Target: an alpha/beta hydrolase from Flavobacterium.

Target sequence: MKKLFLFLLLSFSITMFSQKVKDSVLSRKMDKYRDLSVSVPASYSKDSKKTYPLIVLLDGDYLFDAFEGAIKYGNYWDDLPEVIIVGLHQNEDDERFEDCTMDATTGLPEGKGEKFFEFIGGELLPYIQSKYRVGNFKAIAGHDITAGYINLFLYKDIP

Starting minibinder sequence: RRIIRISVSDSDDDYYTVTIRVIDPDSDDDDDDEVIEIPVSKKDVFLPPFLSPGFSIVIWNDDD

The predicted pose of the binder on its target:
């Protein structure tokens, strides 16, 4: 009895501490649903008029908790701005590598990598902006292969 | 609008290098980019996703 009650208390505490919003968006460009994790800052519910910078995190399934923790730590010390974080999941069937397909000669997106760029700019960002109070500043973050991929957002003329 | 790229590289045994590149996408001249390199002590790494080698973030403003 006491051990079962203790386990229930620990489970409840862990669940409350690890809460994050999960969402999914249909991509017509990629012909599938894309899963998201979403974190809003502490003041989001307290100030209904404030907008926030948006960070889209690629590899946003396994990196999400660490990234969110780092941002919230910086918020605690007033070292970092409060932001909305959207983690885009890329863990199904080598999805990470397919999304980031690029022509090795030109360094431009190709095949599924081109569709992924169009998904982010034309489908994902508008979806998030319609659902959350996103301000004018936006960011995309990545690591290793996805860090190389996000260089495409430096180019103004990429369709 | 301005585009900012921040990336982290492993520069030596004691430091990571954080590179900040400010890009004017309306400029045809690559020499217009401002680049700032900041050494960060490996002893001060409390934000691993931000300061780990291989991490990059691209930041922009849609409304300018």
């Amino acid at each position: 009895m006491k051990k079962l009650f203790l386990f229930l208390l620990l489970s409840f505490s862990i669940t409350m501490f690890s809460q994050k919003v999960k969402d999914s968006v249909l991509s017509r460009k990629m012909d599938k649903y894309r899963d998201l994790s979403v974190s809003v800052p502490a003041s989001y519910s307290k100030d209904s008029k404030k907008t926030y910078p948006l960070i889209v995190l690629l590899d946003g399934d396994y990196l999400f908790d660490a990234f969110e923790g780092a941002i919230k730590y910086g918020n605690y010390w007033d070292d970092l701005p409060e932001v909305i974080i959207v983690g885009l999941h890329q863990n199904e069937d080598d999805e990470r590598f397919e999304d980031c397909t690029m022509d090795a000669t030109t360094g431009l997106p190709e095949g599924k990598g081109e569709k992924f760029f169009e998904f982010i700019g034309g489908e994902l960002l508008p979806y998030i902006q319609s659902k959350y109070r996103v301000g004018n500043f936006k960011a995309i973050a990545g690591h290793d292969i996805t860090a190389g991929y996000i260089n495409l957002f430096l180019y103004k003329d990429i369709p | 609008r301005r585009i900012i790229r921040i990336s982290v590289s492993d520069s030596d045994d004691d430091y990571y290098t954080v590179t900040i590149r400010v890009i004017d996408p309306d400029s045809d001249d690559d020499d217009d980019d401002e680049v700032i390199e900041i050494p960060v002590s490996k002893k001060d790494v409390f934000l691993p996703p931000f300061l780990s080698p291989g991490f990059s973030i691209v930041i922009w403003n849609d409304d300018d």

No binder described here was made or assayed; all structures and binding effects are computed predictions.

## Trial 1

Per the model, G54L+N61Y probably lowered affinity relative to the starting design, which remained the current lead. In the binder's fourth strand, G54 had paired backbones with target D144, and N61 had rested against target N136 and F137. The variant could not be placed reliably, although leucine may have crowded the strand pairing.

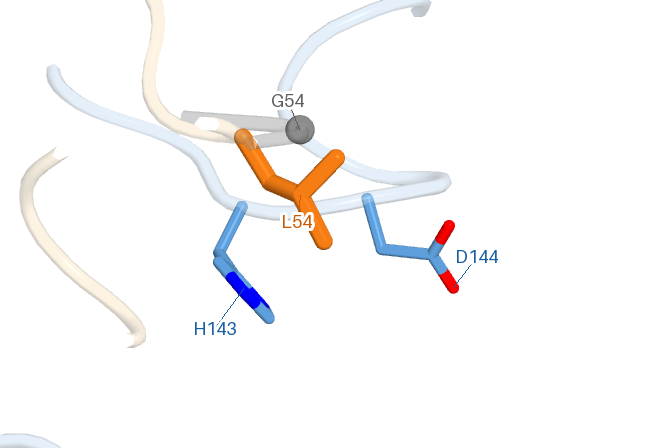
G54L beside target H143 and D144, with the old side chain in gray, the new one in orange and target residues in blue. Throughout, dashed lines are the polar contacts of just the one model drawn; the description keeps to bonds found in a majority of the models.

## Trial 2

With F50L+G54P, the binder was predicted to bind more loosely, and the variant was dropped. Its pose was uncertain. Leucine shrank a loop side chain that had touched target F67, while proline lacks the backbone NH used in strand pairing.

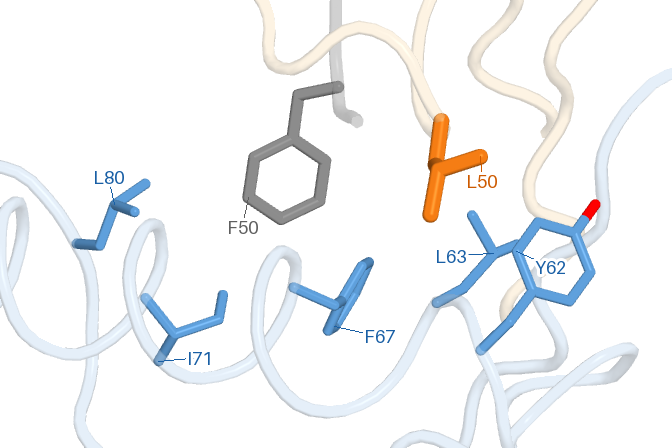
F50L, overlaid on the earlier design's pose, near target F67, I71 and L80.

## Trial 3

The R5Q+S56A change left predicted affinity about the same and was not kept. In the binder's first strand, glutamine preserved arginine's hydrogen bond to target N151 and contact with L154. Binder A56 still paired with target G142 and touched A147, suggesting that neither the charge nor the hydroxyl was essential.

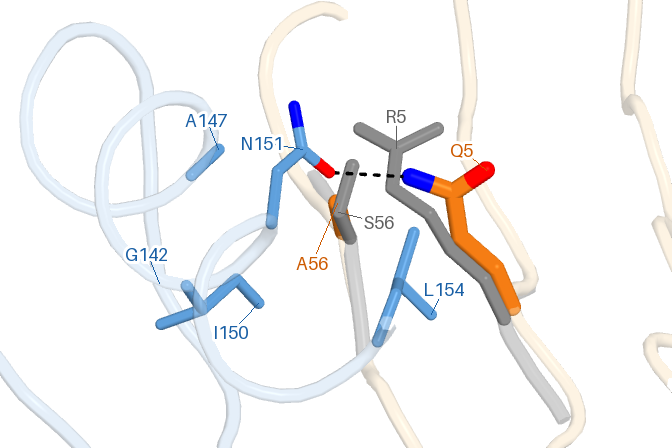
R5Q+S56A with target G142, A147, N151 and L154.

## Trial 4

According to the model, F46Q+L47R+F50H+W60L probably reduced affinity; it was discarded. No dependable pose emerged. Binder loop residues F46 and L47 had made no lasting contacts, but F50 had touched target F67, and W60 had covered target L125, K138, A139 and I140. Reducing that hydrophobic surface was a plausible cause.

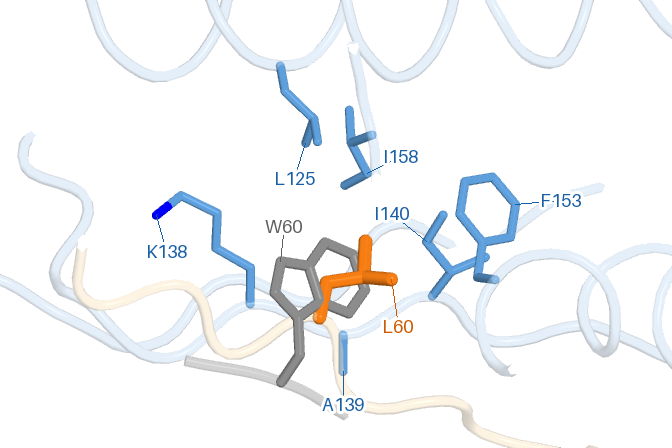
W60L with target L125, K138, A139 and I140.

## Trial 5

Carrying I3R+N61Y, the binder was predicted to bind more tightly and became the current lead. In its first strand, I3 had touched only target L154; arginine also reached I158 and hydrogen-bonded to the target backbone at F153 and K156, as suits a long hydrogen-bond donor. Binder Y61 retained asparagine's contacts, and its acceptance here cast suspicion on G54L in trial 1.

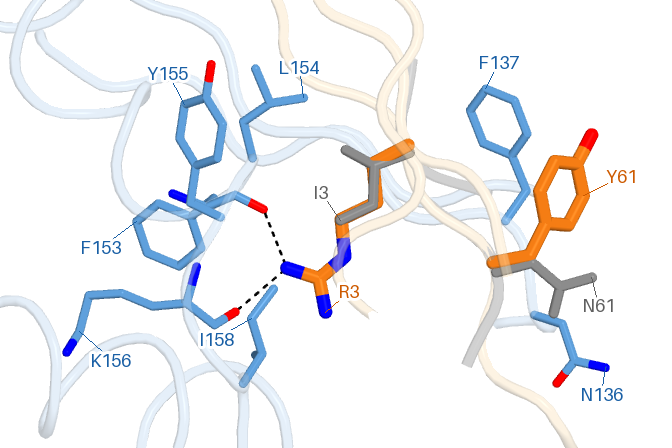
I3R+N61Y with target N136, F137, F153, L154, K156 and I158.

## Trial 6

The R5K+I23V+F55M+V58I change increased predicted affinity and was carried forward. Binder M55 kept target F67 and exchanged A141 for L63, G142 and H143, perhaps through its flexibility. Binder K5 retained the bond to target N151 but not to A147, while binder V23 and I58 kept their hydrophobic partners. Binder D33 gained a hydrogen bond to target Y155. No single mutation could be credited.

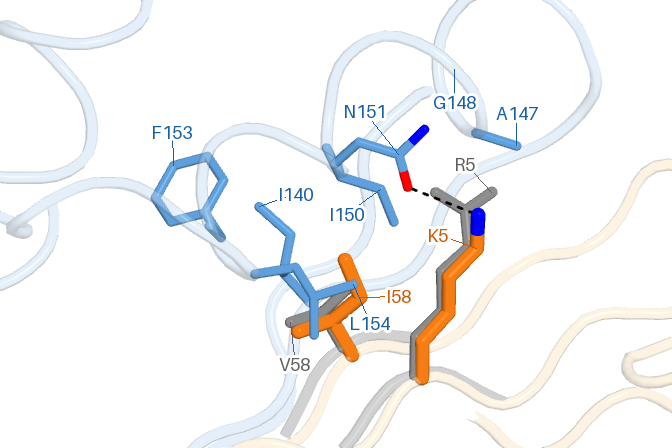
R5K+V58I with target I140, I150, N151, F153 and L154.

## Trial 7

Per the model, K43R+D64N probably boosted affinity, and this variant became the current lead. Binder loop position 43 made no lasting target contact either way. At the binder's C-terminus, where aspartate had been unengaged, asparagine hydrogen-bonded to target Q129, K138 and the backbone of V134 and G135. An amide can donate to backbone carbonyls where a carboxylate cannot, a likely explanation, though the mutations were not separated.

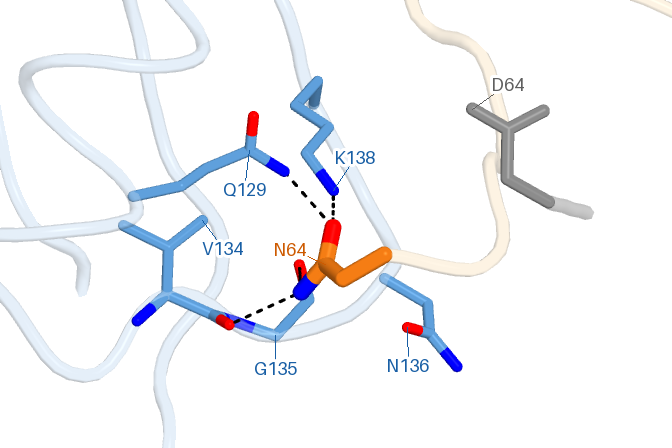
D64N, with the old binder overlaid on the new pose, near target Q129, V134, G135 and K138.

## Trial 8

With R3N+V23I+D33M+F50V, the binder was expected to bind far more loosely, and the variant was rejected. It had no reliable pose. The mutations shortened binder R3, removed the polar partner of target Y155 and took away the ring lying against target F67, A70, I71 and L80; any of these could have contributed.

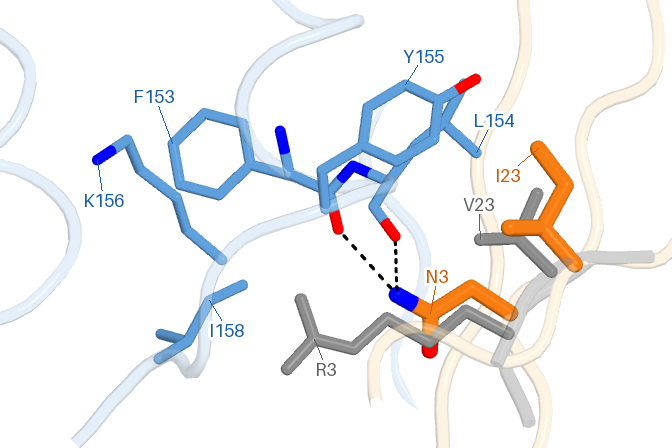
R3N+V23I with target F153, L154, Y155 and K156.

## Trial 9

The R3Y+D62H change sharply decreased predicted affinity and was not retained. Binder Y3 still bonded to target F153 but no longer reached K156 or I158. In the binder's tail, H62 kept its backbone pairing with target N136 but lost the salt bridge to K138. Neither ring appeared to replace the charged side chain adequately.

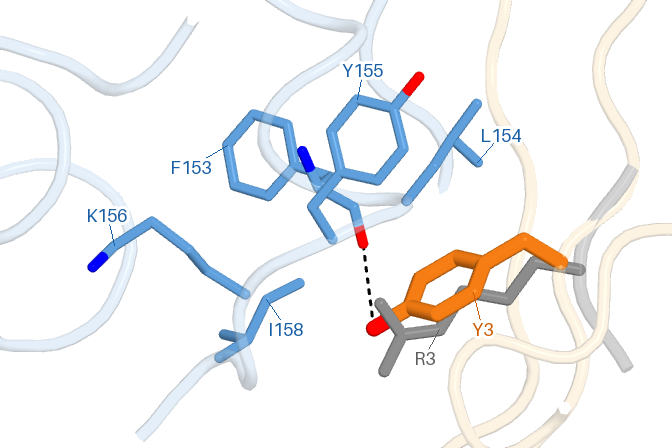
R3Y with target F153, L154, K156 and I158.

## Trial 10

The model indicated that V23I+D33N probably lowered affinity, so the current lead stood. In the binder's second strand, isoleucine touched target L154 and Y155 as valine had. Binder N33 lost the hydrogen bond to target Y155, suggesting that aspartate was the better acceptor, although binder N64 also lost bonds.

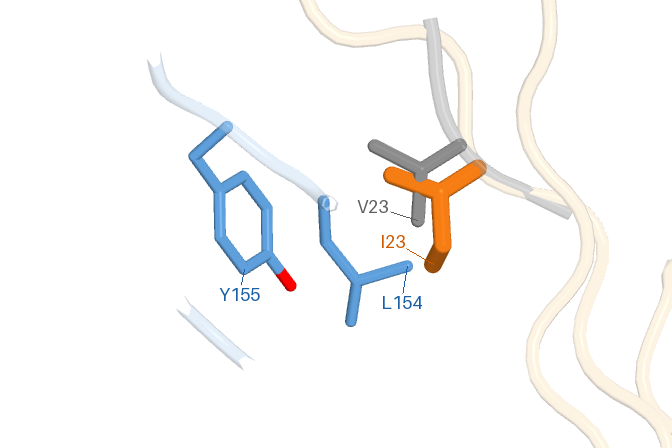
V23I with target L154 and Y155.

## Trial 11

Bearing I57F+D62Y, the binder was predicted to bind much more loosely, and both mutations were dropped. Binder F57 engaged target F67 and A141, where isoleucine had only grazed the surface. Binder Y62 bonded to the target backbone at I158 and P159 but forfeited the K138 salt bridge. The added contacts apparently could not offset this and the loss of bonds from binder N64.

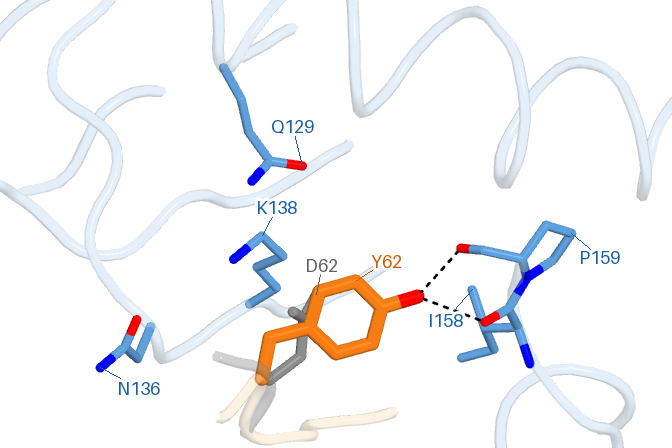
D62Y with target N136, K138, I158 and P159.

## Trial 12

The M55A+S56K change greatly decreased modelled affinity and was rejected. Alanine scarcely reached target G142 and H143, against which methionine had rested. Binder K56 gained a hydrogen bond to target N151 while binder K5 lost its own, suggesting competition between the lysines.

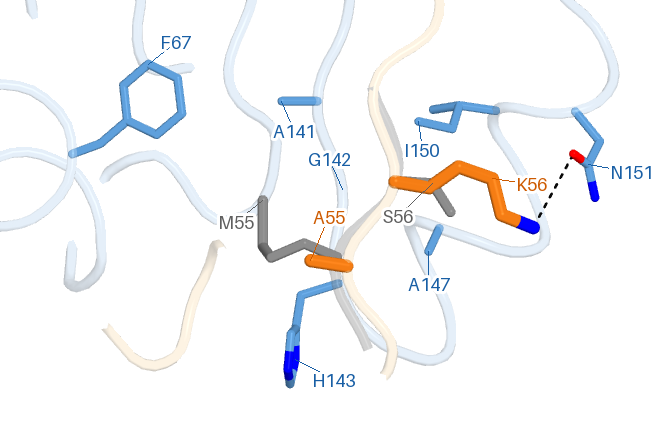
M55A+S56K with target G142, H143, A147 and N151.

## Trial 13

Per the model, G54H+W60Y+Y61F+D62N probably lowered affinity substantially; it was discarded. Binder H54 added contacts with target H143 and D144, but binder P53 lost its backbone bond. The smaller ring at position 60 gave up target A139, I140 and F153, phenylalanine lost the hydrogen bond to target N136, and asparagine lost the salt bridge to target K138. The losses were probably cumulative.

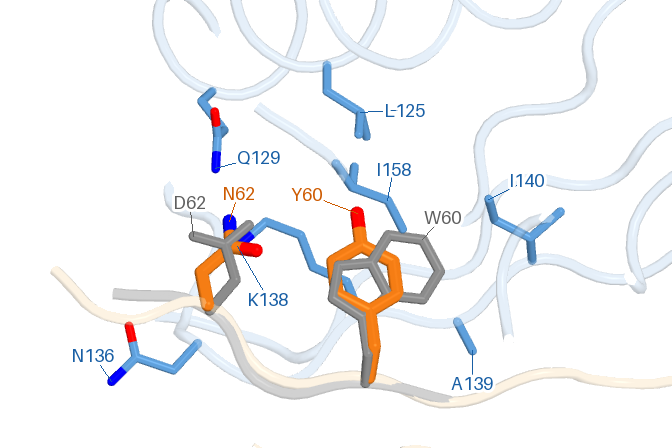
W60Y+D62N with target N136, K138, A139 and I140.

## Trial 14

With K5M+F50L+I57K+N64H, the binder was predicted to bind far more weakly, and the current lead stood. No trustworthy pose was obtained, leaving the cause unresolved. Candidates included removing the hydrogen-bond donor to target N151, replacing binder F50 and N64, and placing a charge near nonpolar target A139 and A141.

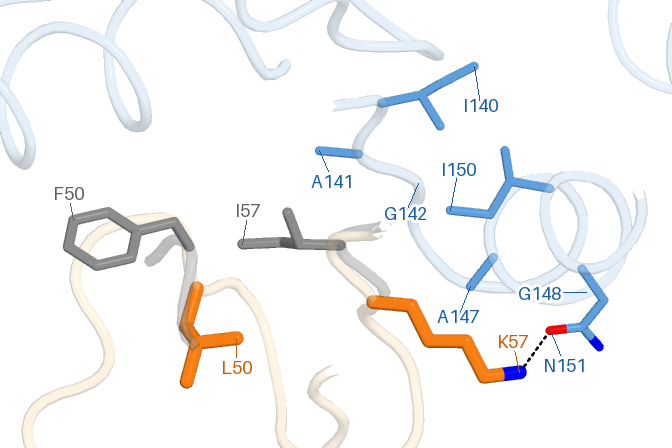
F50L+I57K, with target I140, A141 and G142 among the residues drawn.

## Trial 15

The M55F+Y61D change decreased predicted affinity and was not kept. Phenylalanine returned to target F67 and A141, leaving G142 and H143, while aspartate kept target F137 but lost N136. Binder F50 also withdrew from target I71 and L80, so the cost may have extended to that loop.

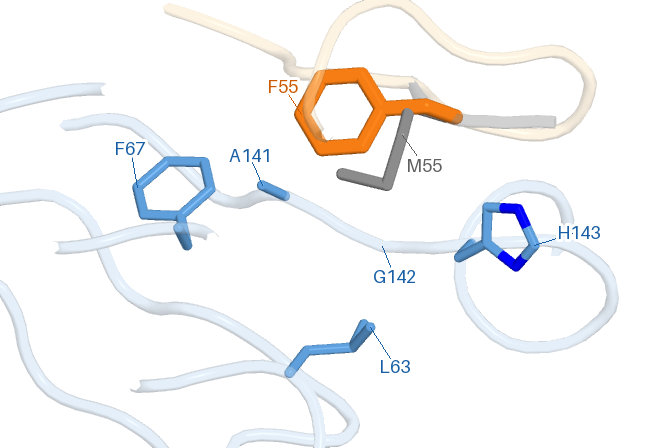
M55F with target F67, A141, G142 and H143.

## Trial 16

According to the model, P25L+S56A probably reduced affinity; it was dropped. Leucine rested on target Y155, which proline had only brushed, and alanine preserved serine's contacts, but binder F50 again lost target I71 and L80. Since S56A had been tolerated in trial 3, removing the rigid loop proline was the likelier cause, though the backgrounds differed.

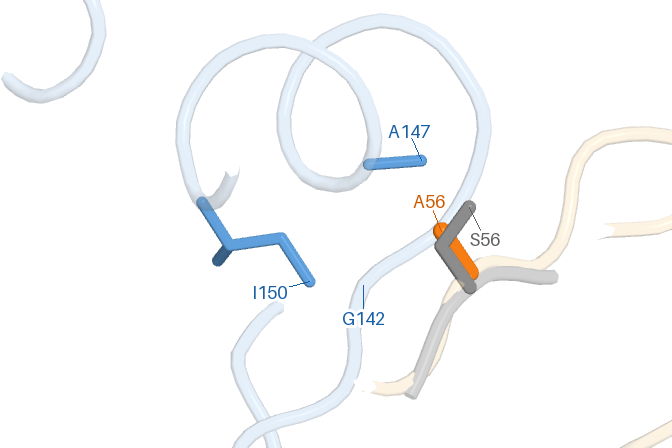
S56A with target G142, A147 and I150.

## Trial 17

Carrying R3L+I4V+K5Q+D62S, the binder was expected to bind more loosely and was set aside. Leucine could not reproduce arginine's bonds to the target backbone, and serine replaced the salt bridge to target K138 with hydrogen bonding. These seemed the main costs, as binder position 4 was peripheral and Q5 kept lysine's contacts.

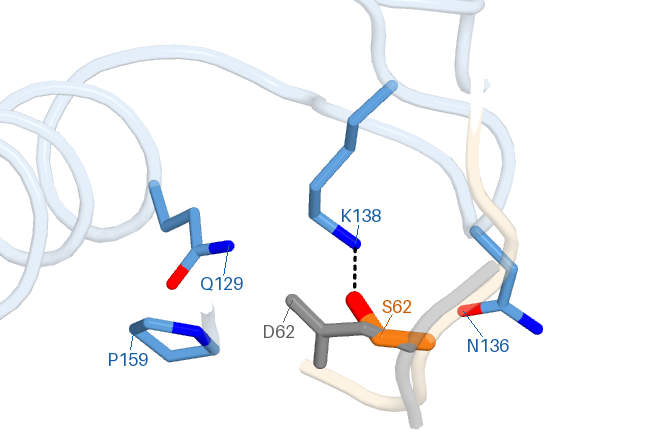
D62S with target N136 and K138.

## Trial 18

The R3I+N64D change strongly decreased predicted affinity and was rejected. Both mutations restored starting residues: isoleucine merely grazed target L154, and aspartate disengaged. This supported the inference from trials 5 and 7 that hydrogen-bond donors near the binder's ends mattered, without separating their contributions.

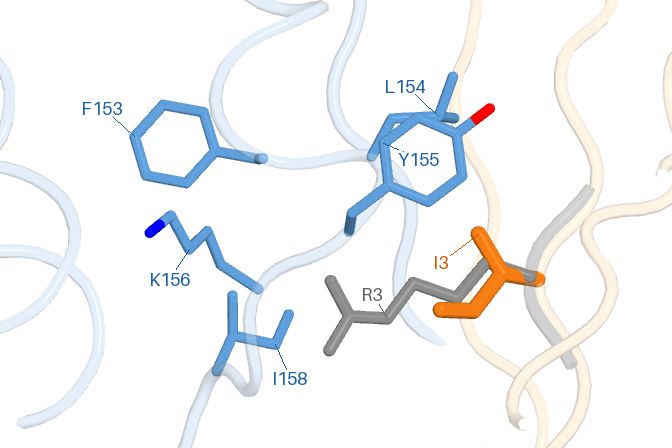
R3I with target F153, L154, K156 and I158.

## Trial 19

Per the model, R21V+M55Q probably lowered affinity greatly; it was not retained. In the binder's second strand, valine touched target L154 more fully than arginine had. Glutamine kept target H143 but lost G142, and binder N64 lost its bonds to target V134 and G135. These shifts did not clearly explain so large a decline.

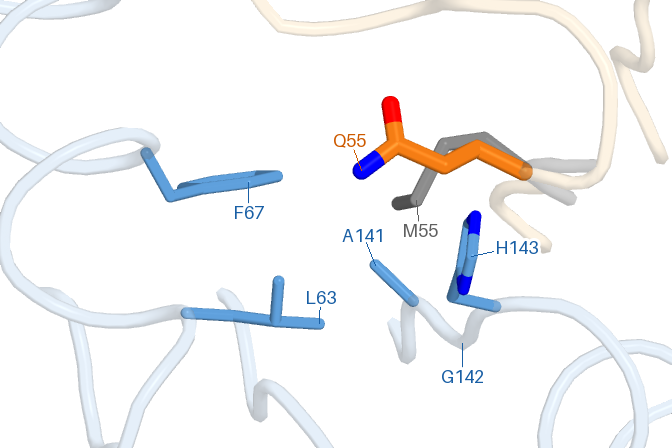
M55Q with target F67, G142 and H143.

## Final design

The best design came from trial 7 and carried I3R+R5K+I23V+K43R+F55M+V58I+N61Y+D64N. It was predicted to bind far better than the starting design, with a confidently modelled interface.

Final sequence: RRRIKISVSDSDDDYYTVTIRVVDPDSDDDDDDEVIEIPVSKRDVFLPPFLSPGMSIIIWYDDN

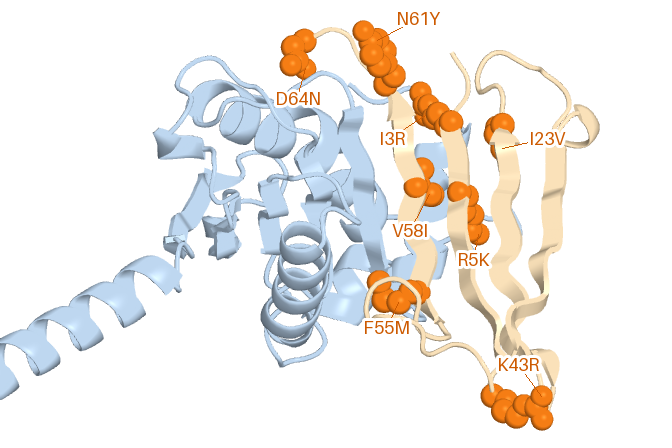
The final complex, with the target in pale blue, the binder in pale orange and side chains that differ from the start as orange spheres.

The predictions favored a binder strand that paired with the target backbone, joining binder positions 54, 56, 58, 60 and 62 to target D144, G142, I140, K138 and N136, respectively. Along this binder segment, they favored glycine at 54, methionine at 55, a small residue at 56, a branched hydrophobe at 58, tryptophan at 60 and tyrosine at 61. Nonpolar contact extended to binder P49 and F50, against the target helix around F67 and A70, and to binder V23, against target L154 and Y155.

Around this core, the preferred binder residues were polar: R3 and N64 donating hydrogen bonds to the target backbone, D62 opposite target K138, D33 opposite target Y155, and a partner for target N151 at position 5.

Variants that replaced binder R3, F50 or G54, neutralized D62, or put a small or polar residue at 55 were all predicted to bind more weakly, even when they gained other contacts. Because every trial combined mutations, these preferences at individual positions remain inferences.